Biochemist: The target is an acylphosphatase from Tropicimonas: MEWDVVKVRVHGRVQGVGYRAWCREEAAVRGLNGWVRNESDGSVTVLIAGPTSTVAEMARLLEHGPSAARVTEVESAHHSGKVAQGFRIEL

The starting antibody Fv, numbered sequentially along each chain, is: VH: EVQLVESGGGLVQPGGSLRLSCAASGFTFSYYLMHWVRQAPGKGLEWVAYIYIRRGETYYADSVKGRFTISADTSKNTAYLQMNSLRAEDTAVYYCARSLGRIELFYGFFGYWGQGTLVTVSS VL: DIQMTQSPSSLSASVGDRVTITCRASQSIENYLAWYQQKPGKAPKLLIYSTVVLESGVPSRFSGSRSGTDFTLTISSLQPEDFATYYCQQSYDLSSLTFGQGTKVEIK

Co-folded model of the target and the binder:
């Protein structure tokens, strides 16, 4: 089973719109590992890990967010190291 | 809505030059890759070049290196393909296409396509 | 270059048939594989990306699968609008993106 890790920083109207709760639910349904966190600059950072095709599907969702969000910019970043099992909201 | 409109195709003699344009709308232009993909009459698809607009990074198929130059003008939301030293085998419909998404995972998937513009290289 | 070998080059089928098209990569490309549909005189349309993920608006009768370097597009019950040419395409090597030669699906 091929495995991928994707880390993105999502900008726009993305805090206070249910982004983190939505992200956890979508990741959990798909069995993805990782986390989501609000950043002090108003952005949201998401780390997802799992089967390559599942990560790809989730990454497309992250570019749009929940219906209340308005994503204006997405930055990708490299992540090295292991990702703990489960998906969580981090503070 | 994402829209891509190619223009600039036409008839040109071998050794000539032509510049294709791809006018884009409905998305933040600078955050995506723009590709050119061509299709010779009755033949399959061939990737030609891409530009990562925000970084100015460009890549070319071996068949066009040194002859074609891809560029973008963010003030006009337009990508360009400058084609020099044209050959008969460059005859094709040229499509511009946007990457599926803004993350590297999606750079090489062609999510949105223009209508194409025909380039005919003939004496 | 990663060569993508598509088969068959053409096939004839009837409405309602199950159709399979295969694409073999000359080396591992993981799941960086897309399928496109193209009708005469039109631009290609993305059907499937990352081997198995349907693009928005694509009917569920289309599916993708992989076994090693062999990739399959399946149409579970062919419809009149599915008569077209289909291309696979690898995005594993971003410096040299390549397509299969195409498979024309024709009405029997």
């Amino acid at each position: 089973m091929e495995w991928d890790v994707v880390k993105v920083r999502v900008h726009g109207r993305v805090q206070g719109v249910g982004y983190r709760a939505w992200c956890r639910e979508e990741a959990a349904v798909r069995g993805l590992n990782g986390w989501v966190r609000n950043e002090s600059d108003g952005s949201v950072t998401v780390l997802i890990a799992g089967p390559t095709s599942t990560v790809a599907e989730m990454a497309r969702l992250l570019e749009h967010g929940p219906s209340a969000a308005r994503v204006t910019e997405v930055e990708s970043a490299h992540h090295s190291g292991k990702v703990a099992q489960g998906f969580r909201i981090e503070l | 809505e994402v829209q891509l409109v190619e223009s600039g195709g036409g008839l040109v003699q071998p050794g000539g030059s032509l510049r294709l344009s791809c006018a884009a709308s409905g998305f933040t232009f600078s955050y995506y890759l723009m590709h050119w993909v061509r299709q010779a009459p009755g033949k399959g698809l061939e990737w030609v070049a891409y530009i990562y607009i925000r970084r100015g990074e460009t890549y070319y198929a071996d068949s066009v290196k040194g002859r074609f130059t891809i560029s973008a003008d963010t003030s006009k939301n337009t990508a360009y393909l400058q084609m020099n030293s044209l050959r008969a085998e460059d005859t094709a419909v040229y499509y511009c296409a946007r990457s599926l998404g803004r993350i590297e995972l999606f750079y090489g998937f062609f999510g949105y396509w223009g209508q194409g513009t025909l380039v005919t290289v003939s004496s | 270059d990663i060569q993508m070998t598509q088969s068959p080059s053409s096939l004839s089928a009837s409405v309602g048939d199950r159709v399979t098209i295969t694409c073999r990569a000359s080396q591992s490309i993981e799941n960086y594989l897309a399928w496109y549909q193209q009708k005469p005189g039109k631009a290609p349309k993305l059907l499937i990306y990352s081997t198995v993920v349907l693009e928005s608006g694509v009917p569920s009768r289309f599916s993708g699968s992989r076994s090693g370097t062999d990739f399959t597009l399946t149409i579970s019950s062919l419809q009149p609008e599915d008569f077209a040419t289909y291309y696979c395409q690898q995005s594993y090597d971003l410096s040299s993106l390549t397509f299969g030669q195409g498979t024309k699906v024709e009405i029997k």

Structural biologist: All structures and effects here come from comparing predicted complexes, not from measurements.

Biochemist: What does heavy F106L do?

Structural biologist: It is expected to leave affinity about the same, so the start remains the running best. Leucine lies against the target's helical Ala56, Ala59 and Arg60, just as this CDR-H3 phenylalanine does, suggesting that the ring is dispensable. A few contacts appear elsewhere, including a salt bridge from heavy Arg102 to target Glu63, without net benefit.

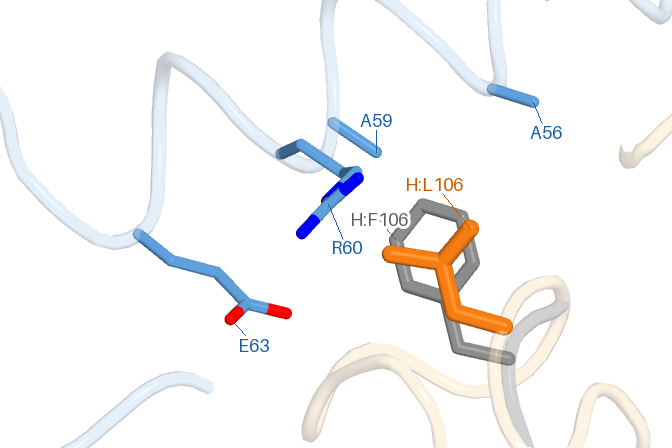
Heavy F106L beside target Ala56, Ala59, Arg60 and Glu63, with the old side chain gray, the new one orange and target residues blue. The close-ups each come from a single predicted structure, whose polar contacts are dashed; the description keeps to bonds found in a majority of the models.

Biochemist: And light E55L?

Structural biologist: That is expected to reduce affinity sharply. Light Glu55, in CDR-L2, forms a salt bridge with target Arg60, which leucine cannot do. The mutant has no reliable docked structure, so blaming the lost charge pair is an inference.

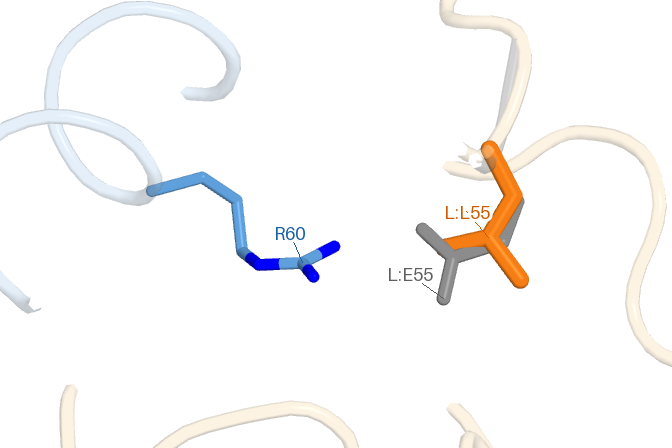
Light E55L near target Arg60, overlaid on the earlier design's pose.

Biochemist: What about light S28H/N31Y, in CDR-L1?

Structural biologist: The pair is expected to reduce affinity. Light Ser28 has no stable contact, while light Asn31 hydrogen-bonds to target Glu2. Tyrosine might disrupt that bond, but the mutant's placement is uncertain and the two effects cannot be separated.

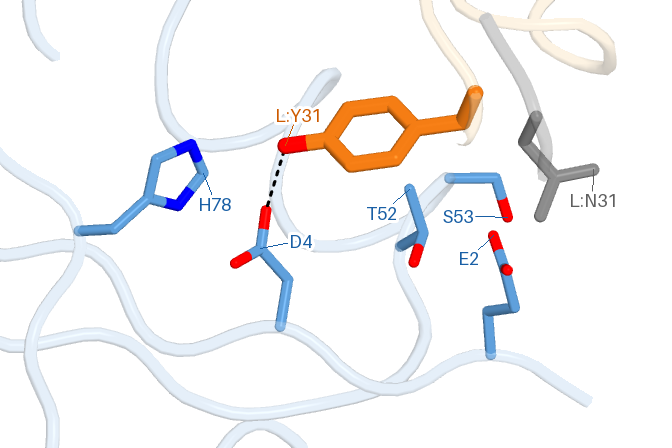
Light N31Y with target Glu2, Asp4, Thr52, Ser53 and His78.

Biochemist: How does heavy L105P fare?

Structural biologist: A large reduction in affinity is expected. Heavy Leu105 only grazes target Asp4, Val6 and Ala59, so its contacts explain little. Proline restricts the backbone and removes an amide hydrogen, perhaps distorting CDR-H3, and no convincing complex emerges.

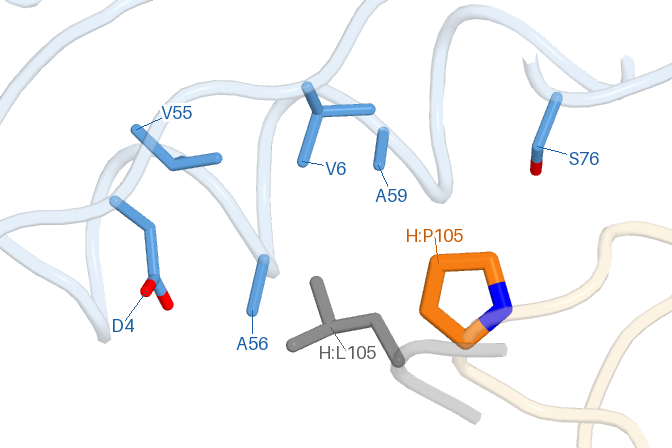
Heavy L105P among target Asp4, Val6, Val55, Ala56, Ala59 and Ser76.

Biochemist: And heavy G101K/R102H, in the same loop?

Structural biologist: Together they are expected to reduce affinity greatly. Heavy Gly101 brushes target Glu63, and heavy Arg102 rests against that glutamate and bonds to it through its backbone. Lysine may crowd the loop, or the shorter, mostly neutral histidine may suit the acid poorly. Without a dependable pose, both remain possible.

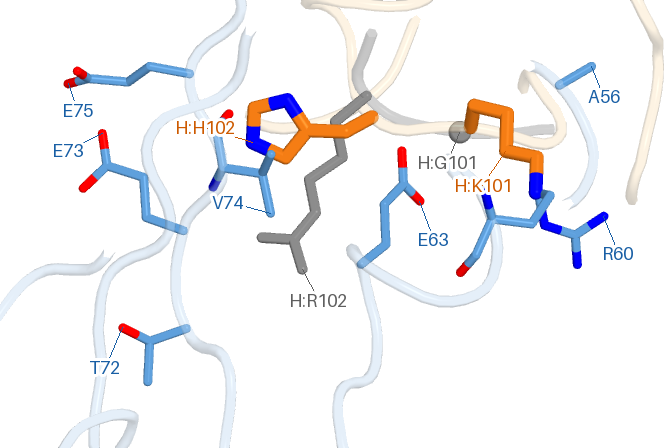
Heavy G101K/R102H near target Arg60, Glu63 and Val74, overlaid on the earlier design's pose.

Biochemist: What happens with heavy F106H and light Y49E together?

Structural biologist: Affinity is expected to fall steeply, and the binding mode becomes unclear. Histidine brings polarity to the spot where heavy Phe106 covers target Ala56 and Ala59. Light Tyr49, a framework residue, both hydrogen-bonds to target Arg60 and lies against it. Glutamate could match that charge but lacks the ring's broad surface. Either mutation could be responsible.

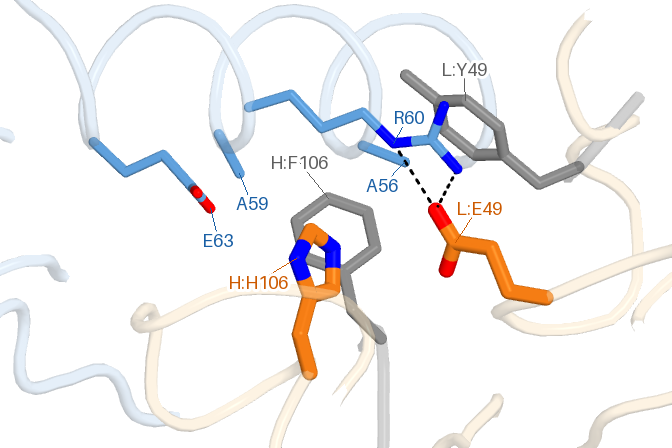
Heavy F106H and light Y49E with target Ala56, Ala59, Arg60 and Glu63.

Biochemist: What about heavy I103R?

Structural biologist: It is expected to reduce affinity substantially. Heavy Ile103 nestles against target Val8, Ala59 and Glu63. The mutant cannot be placed with confidence, but a long, charged side chain plausibly fits badly on this partly nonpolar patch, despite the nearby acid.

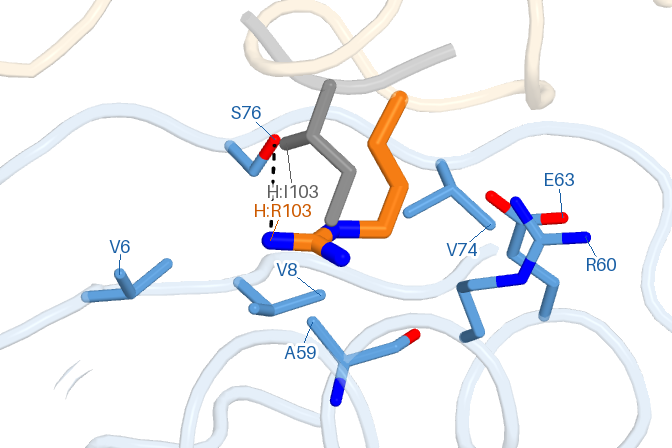
Heavy I103R among target Val8, Ala59, Glu63, Val74 and Ser76.

Biochemist: And heavy G101D with light Y49R?

Structural biologist: Expect a large drop in affinity, with no trustworthy docking. Aspartate would put a negative charge near target Glu63, while arginine would replace the tyrosine holding target Arg60 with a positive charge. Repulsion is plausible at either site.

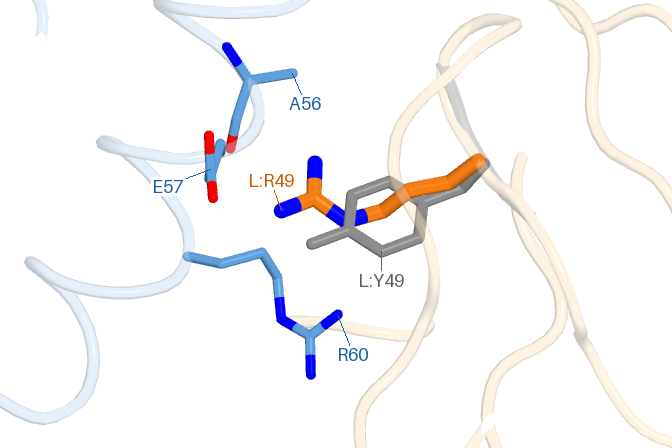
Light Y49R near target Ala56, Glu57 and Arg60, overlaid on the earlier design's pose.

Biochemist: How about heavy Y52S/R102I?

Structural biologist: This mutant is expected to reduce affinity. Heavy Tyr52, in CDR-H2, has no persistent target contact, though it might support the loops. Isoleucine removes heavy Arg102's positive charge beside target Glu63. The complex is too uncertain to say which matters.

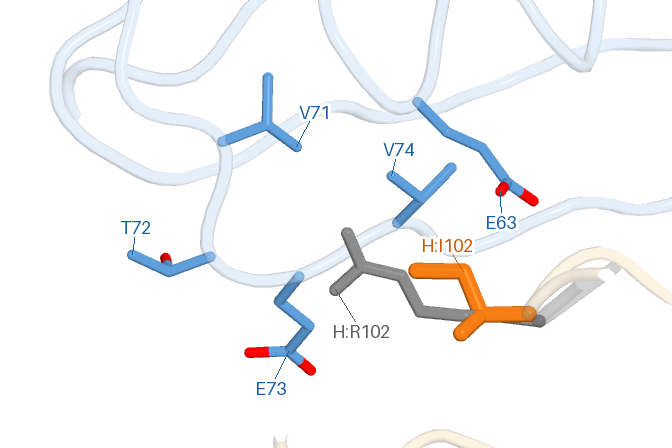
Heavy R102I with target Glu63, Val71, Thr72, Glu73 and Val74.

Biochemist: What does light E30R do?

Structural biologist: It is expected to enhance affinity greatly and becomes the running best. Light Glu30, in CDR-L1, has no lasting contact, whereas arginine forms a salt bridge with target Glu2 and a hydrogen bond to the backbone of target Trp3. Reversing the charge probably suits the target's acidic N-terminus. Heavy Arg102 also gains a salt bridge with target Glu63.

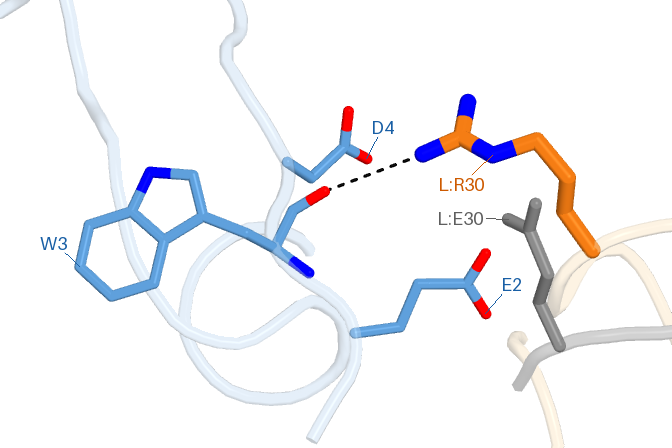
Light E30R beside target Glu2, Trp3 and Asp4.

Biochemist: On that background, what about light E55W?

Structural biologist: Affinity is expected to decline sharply, and no credible pose remains. Like leucine, tryptophan gives up the salt bridge to target Arg60. Two differently shaped hydrophobic replacements faring so poorly suggests that the negative charge matters.

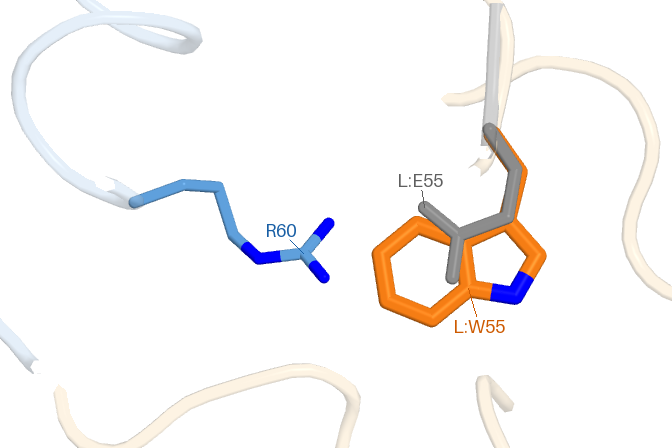
Light E55W near target Arg60, overlaid on the earlier design's pose.

Biochemist: And heavy R102K/I103S?

Structural biologist: The pair is expected to enhance affinity greatly, making it the new running best. Lysine loses arginine's salt bridge to target Glu63 and its bond to the Thr72 backbone, but keeps hydrogen bonds with target Glu63 and Val71 and contact with Val74. Serine gives up isoleucine's contact with target Val8, retains the backbone bond to Glu63, and adds hydrogen bonds to Glu63 and Ser76.

Heavy Glu104 and Leu105 now engage target Ser76, and heavy Arg55 pairs with target Glu73, although heavy Tyr31 and Leu105 lose contact with target Glu73 and Ala56, respectively. The smaller, polar serine may let the loop settle against the strand, but neither mutation can be credited alone.

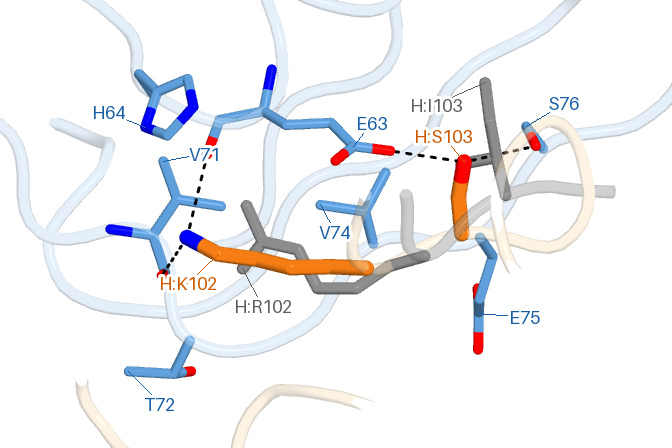
Heavy R102K/I103S with target Glu63, Val71, Thr72, Val74 and Ser76.

Biochemist: What about light N31H/V52F?

Structural biologist: An enhancement in affinity is expected, and this becomes the running best. By now light Asn31 rests on target Thr52, and histidine does likewise. In CDR-L2, light Val52 touches target Ser53, whereas phenylalanine reaches target Glu2 and Thr52. The rings may cover the start of this helix more fully, though their separate shares are unknown.

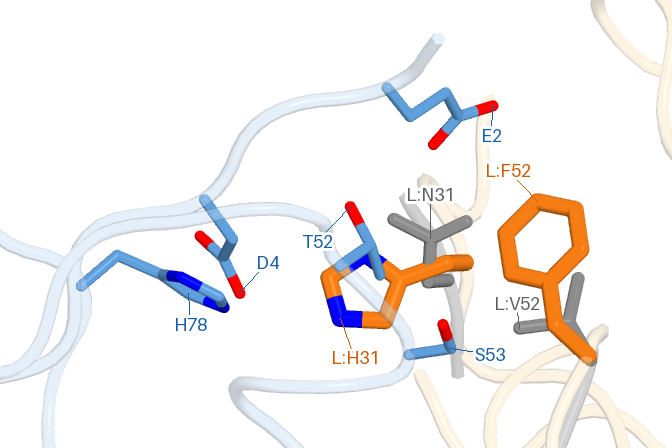
Light N31H/V52F near target Glu2, Asp4, Thr52, Ser53 and His78.

Biochemist: How does heavy F106W with light H31Q compare?

Structural biologist: It is expected to reduce affinity. Heavy Phe106 now lies on target Ala59, Arg60 and Glu63; tryptophan trades Ala59 for Ala56 and hydrogen-bonds to Glu63. Glutamine keeps contact with target Thr52 and adds a bond to target Asp4. Heavy Leu105 reaches target His78, but hydrogen bonds from heavy Glu104 to target Ser76 and from light Arg30 to His78 disappear. The new contacts apparently do not compensate.

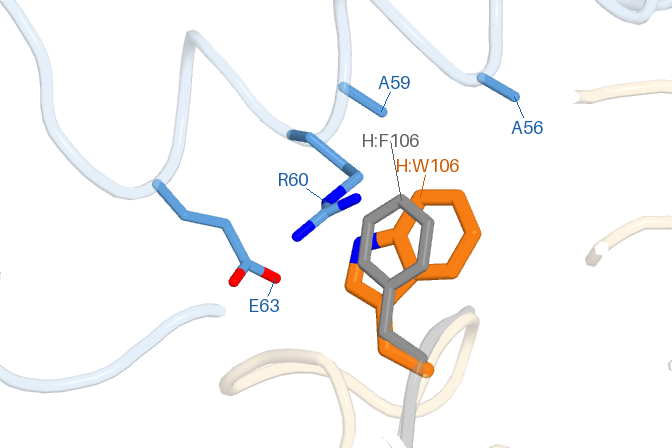
Heavy F106W beside target Ala56, Ala59, Arg60 and Glu63.

Biochemist: And heavy F106W with light F52I?

Structural biologist: Here affinity is expected to drop much further below the running best. Tryptophan makes the same exchanges, while isoleucine leaves target Glu2 and Thr52 for Ser53. Light Arg30 again loses its bond to target His78, and light Val53 loses contact with target Glu57. Tryptophan's bulk may shift the interface in both mutants, but it never appears alone.

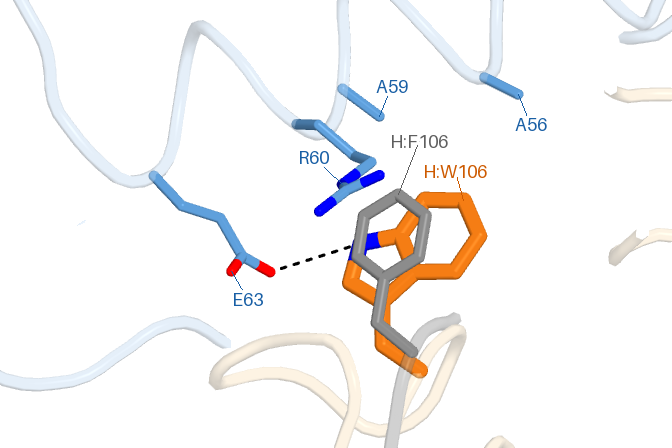
Heavy F106W with target Ala56, Ala59, Arg60 and Glu63.

Biochemist: What about heavy S103I with light Y49L?

Structural biologist: That combination is expected to reduce affinity severely. Isoleucine touches target Val8 and Ala59 but cannot make serine's side-chain hydrogen bonds to target Glu63 and Ser76. Heavy Glu104 and Leu105 let go of Ser76, and heavy Lys102 of target Val74, while heavy Arg54 gains contact with target Glu73. Leucine, lacking tyrosine's ring and hydroxyl, scarcely reaches target Arg60. Both sites probably contribute.

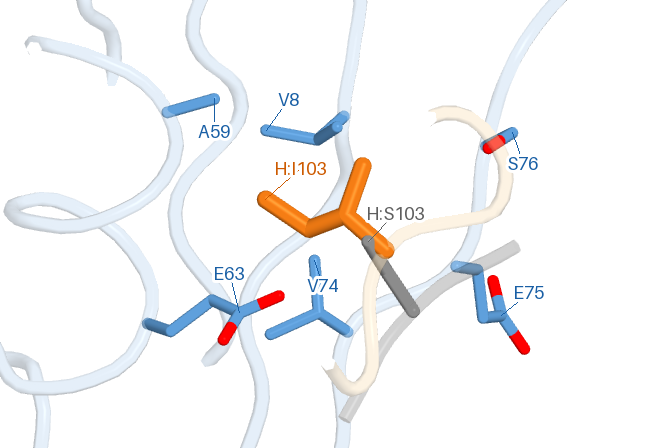
Heavy S103I among target Val8, Ala59, Glu63, Val74, Glu75 and Ser76.

Biochemist: Which design comes out best overall?

Structural biologist: The one carrying heavy R102K/I103S and light E30R/N31H/V52F. Its modelled interface is confident, and it is expected to enhance affinity greatly over the start.

Its sequence is: VH: EVQLVESGGGLVQPGGSLRLSCAASGFTFSYYLMHWVRQAPGKGLEWVAYIYIRRGETYYADSVKGRFTISADTSKNTAYLQMNSLRAEDTAVYYCARSLGKSELFYGFFGYWGQGTLVTVSS VL: DIQMTQSPSSLSASVGDRVTITCRASQSIRHYLAWYQQKPGKAPKLLIYSTFVLESGVPSRFSGSRSGTDFTLTISSLQPEDFATYYCQQSYDLSSLTFGQGTKVEIK

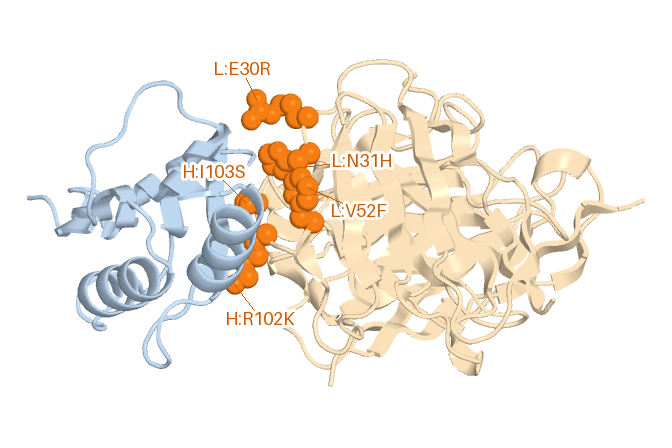
The whole final complex, with the target pale blue, the binder pale orange and side chains that differ from the start as orange spheres.

Biochemist: So what does this target want from a binder?

Structural biologist: The predictions favor surrounding target Arg60 with an acid at light 55, tyrosine at light 49, and hydrophobic side chains at heavy 100 and 106. At heavy 106, phenylalanine serves, and leucine does equally well in the starting design.

They also favor positive charges facing the target's acids: light Arg30, which ends up pairing with Asp4 and bonding to His78, light Arg66 at Glu2, and heavy Arg55 at Glu73. In CDR-H3, lysine at 102 with a small hydroxyl side chain at 103 supports hydrogen bonds spanning target Glu63, Val71 and Ser76. Rings at light 31 and 52 together suit the surface around target Thr52.

Avoid hydrophobic replacements at light 55, arginine at heavy 103 and proline at heavy 105. With less certainty, since these appear only in pairs, the predictions also disfavor replacing light Tyr49, putting a charge at heavy 101, and using histidine or tryptophan at heavy 106.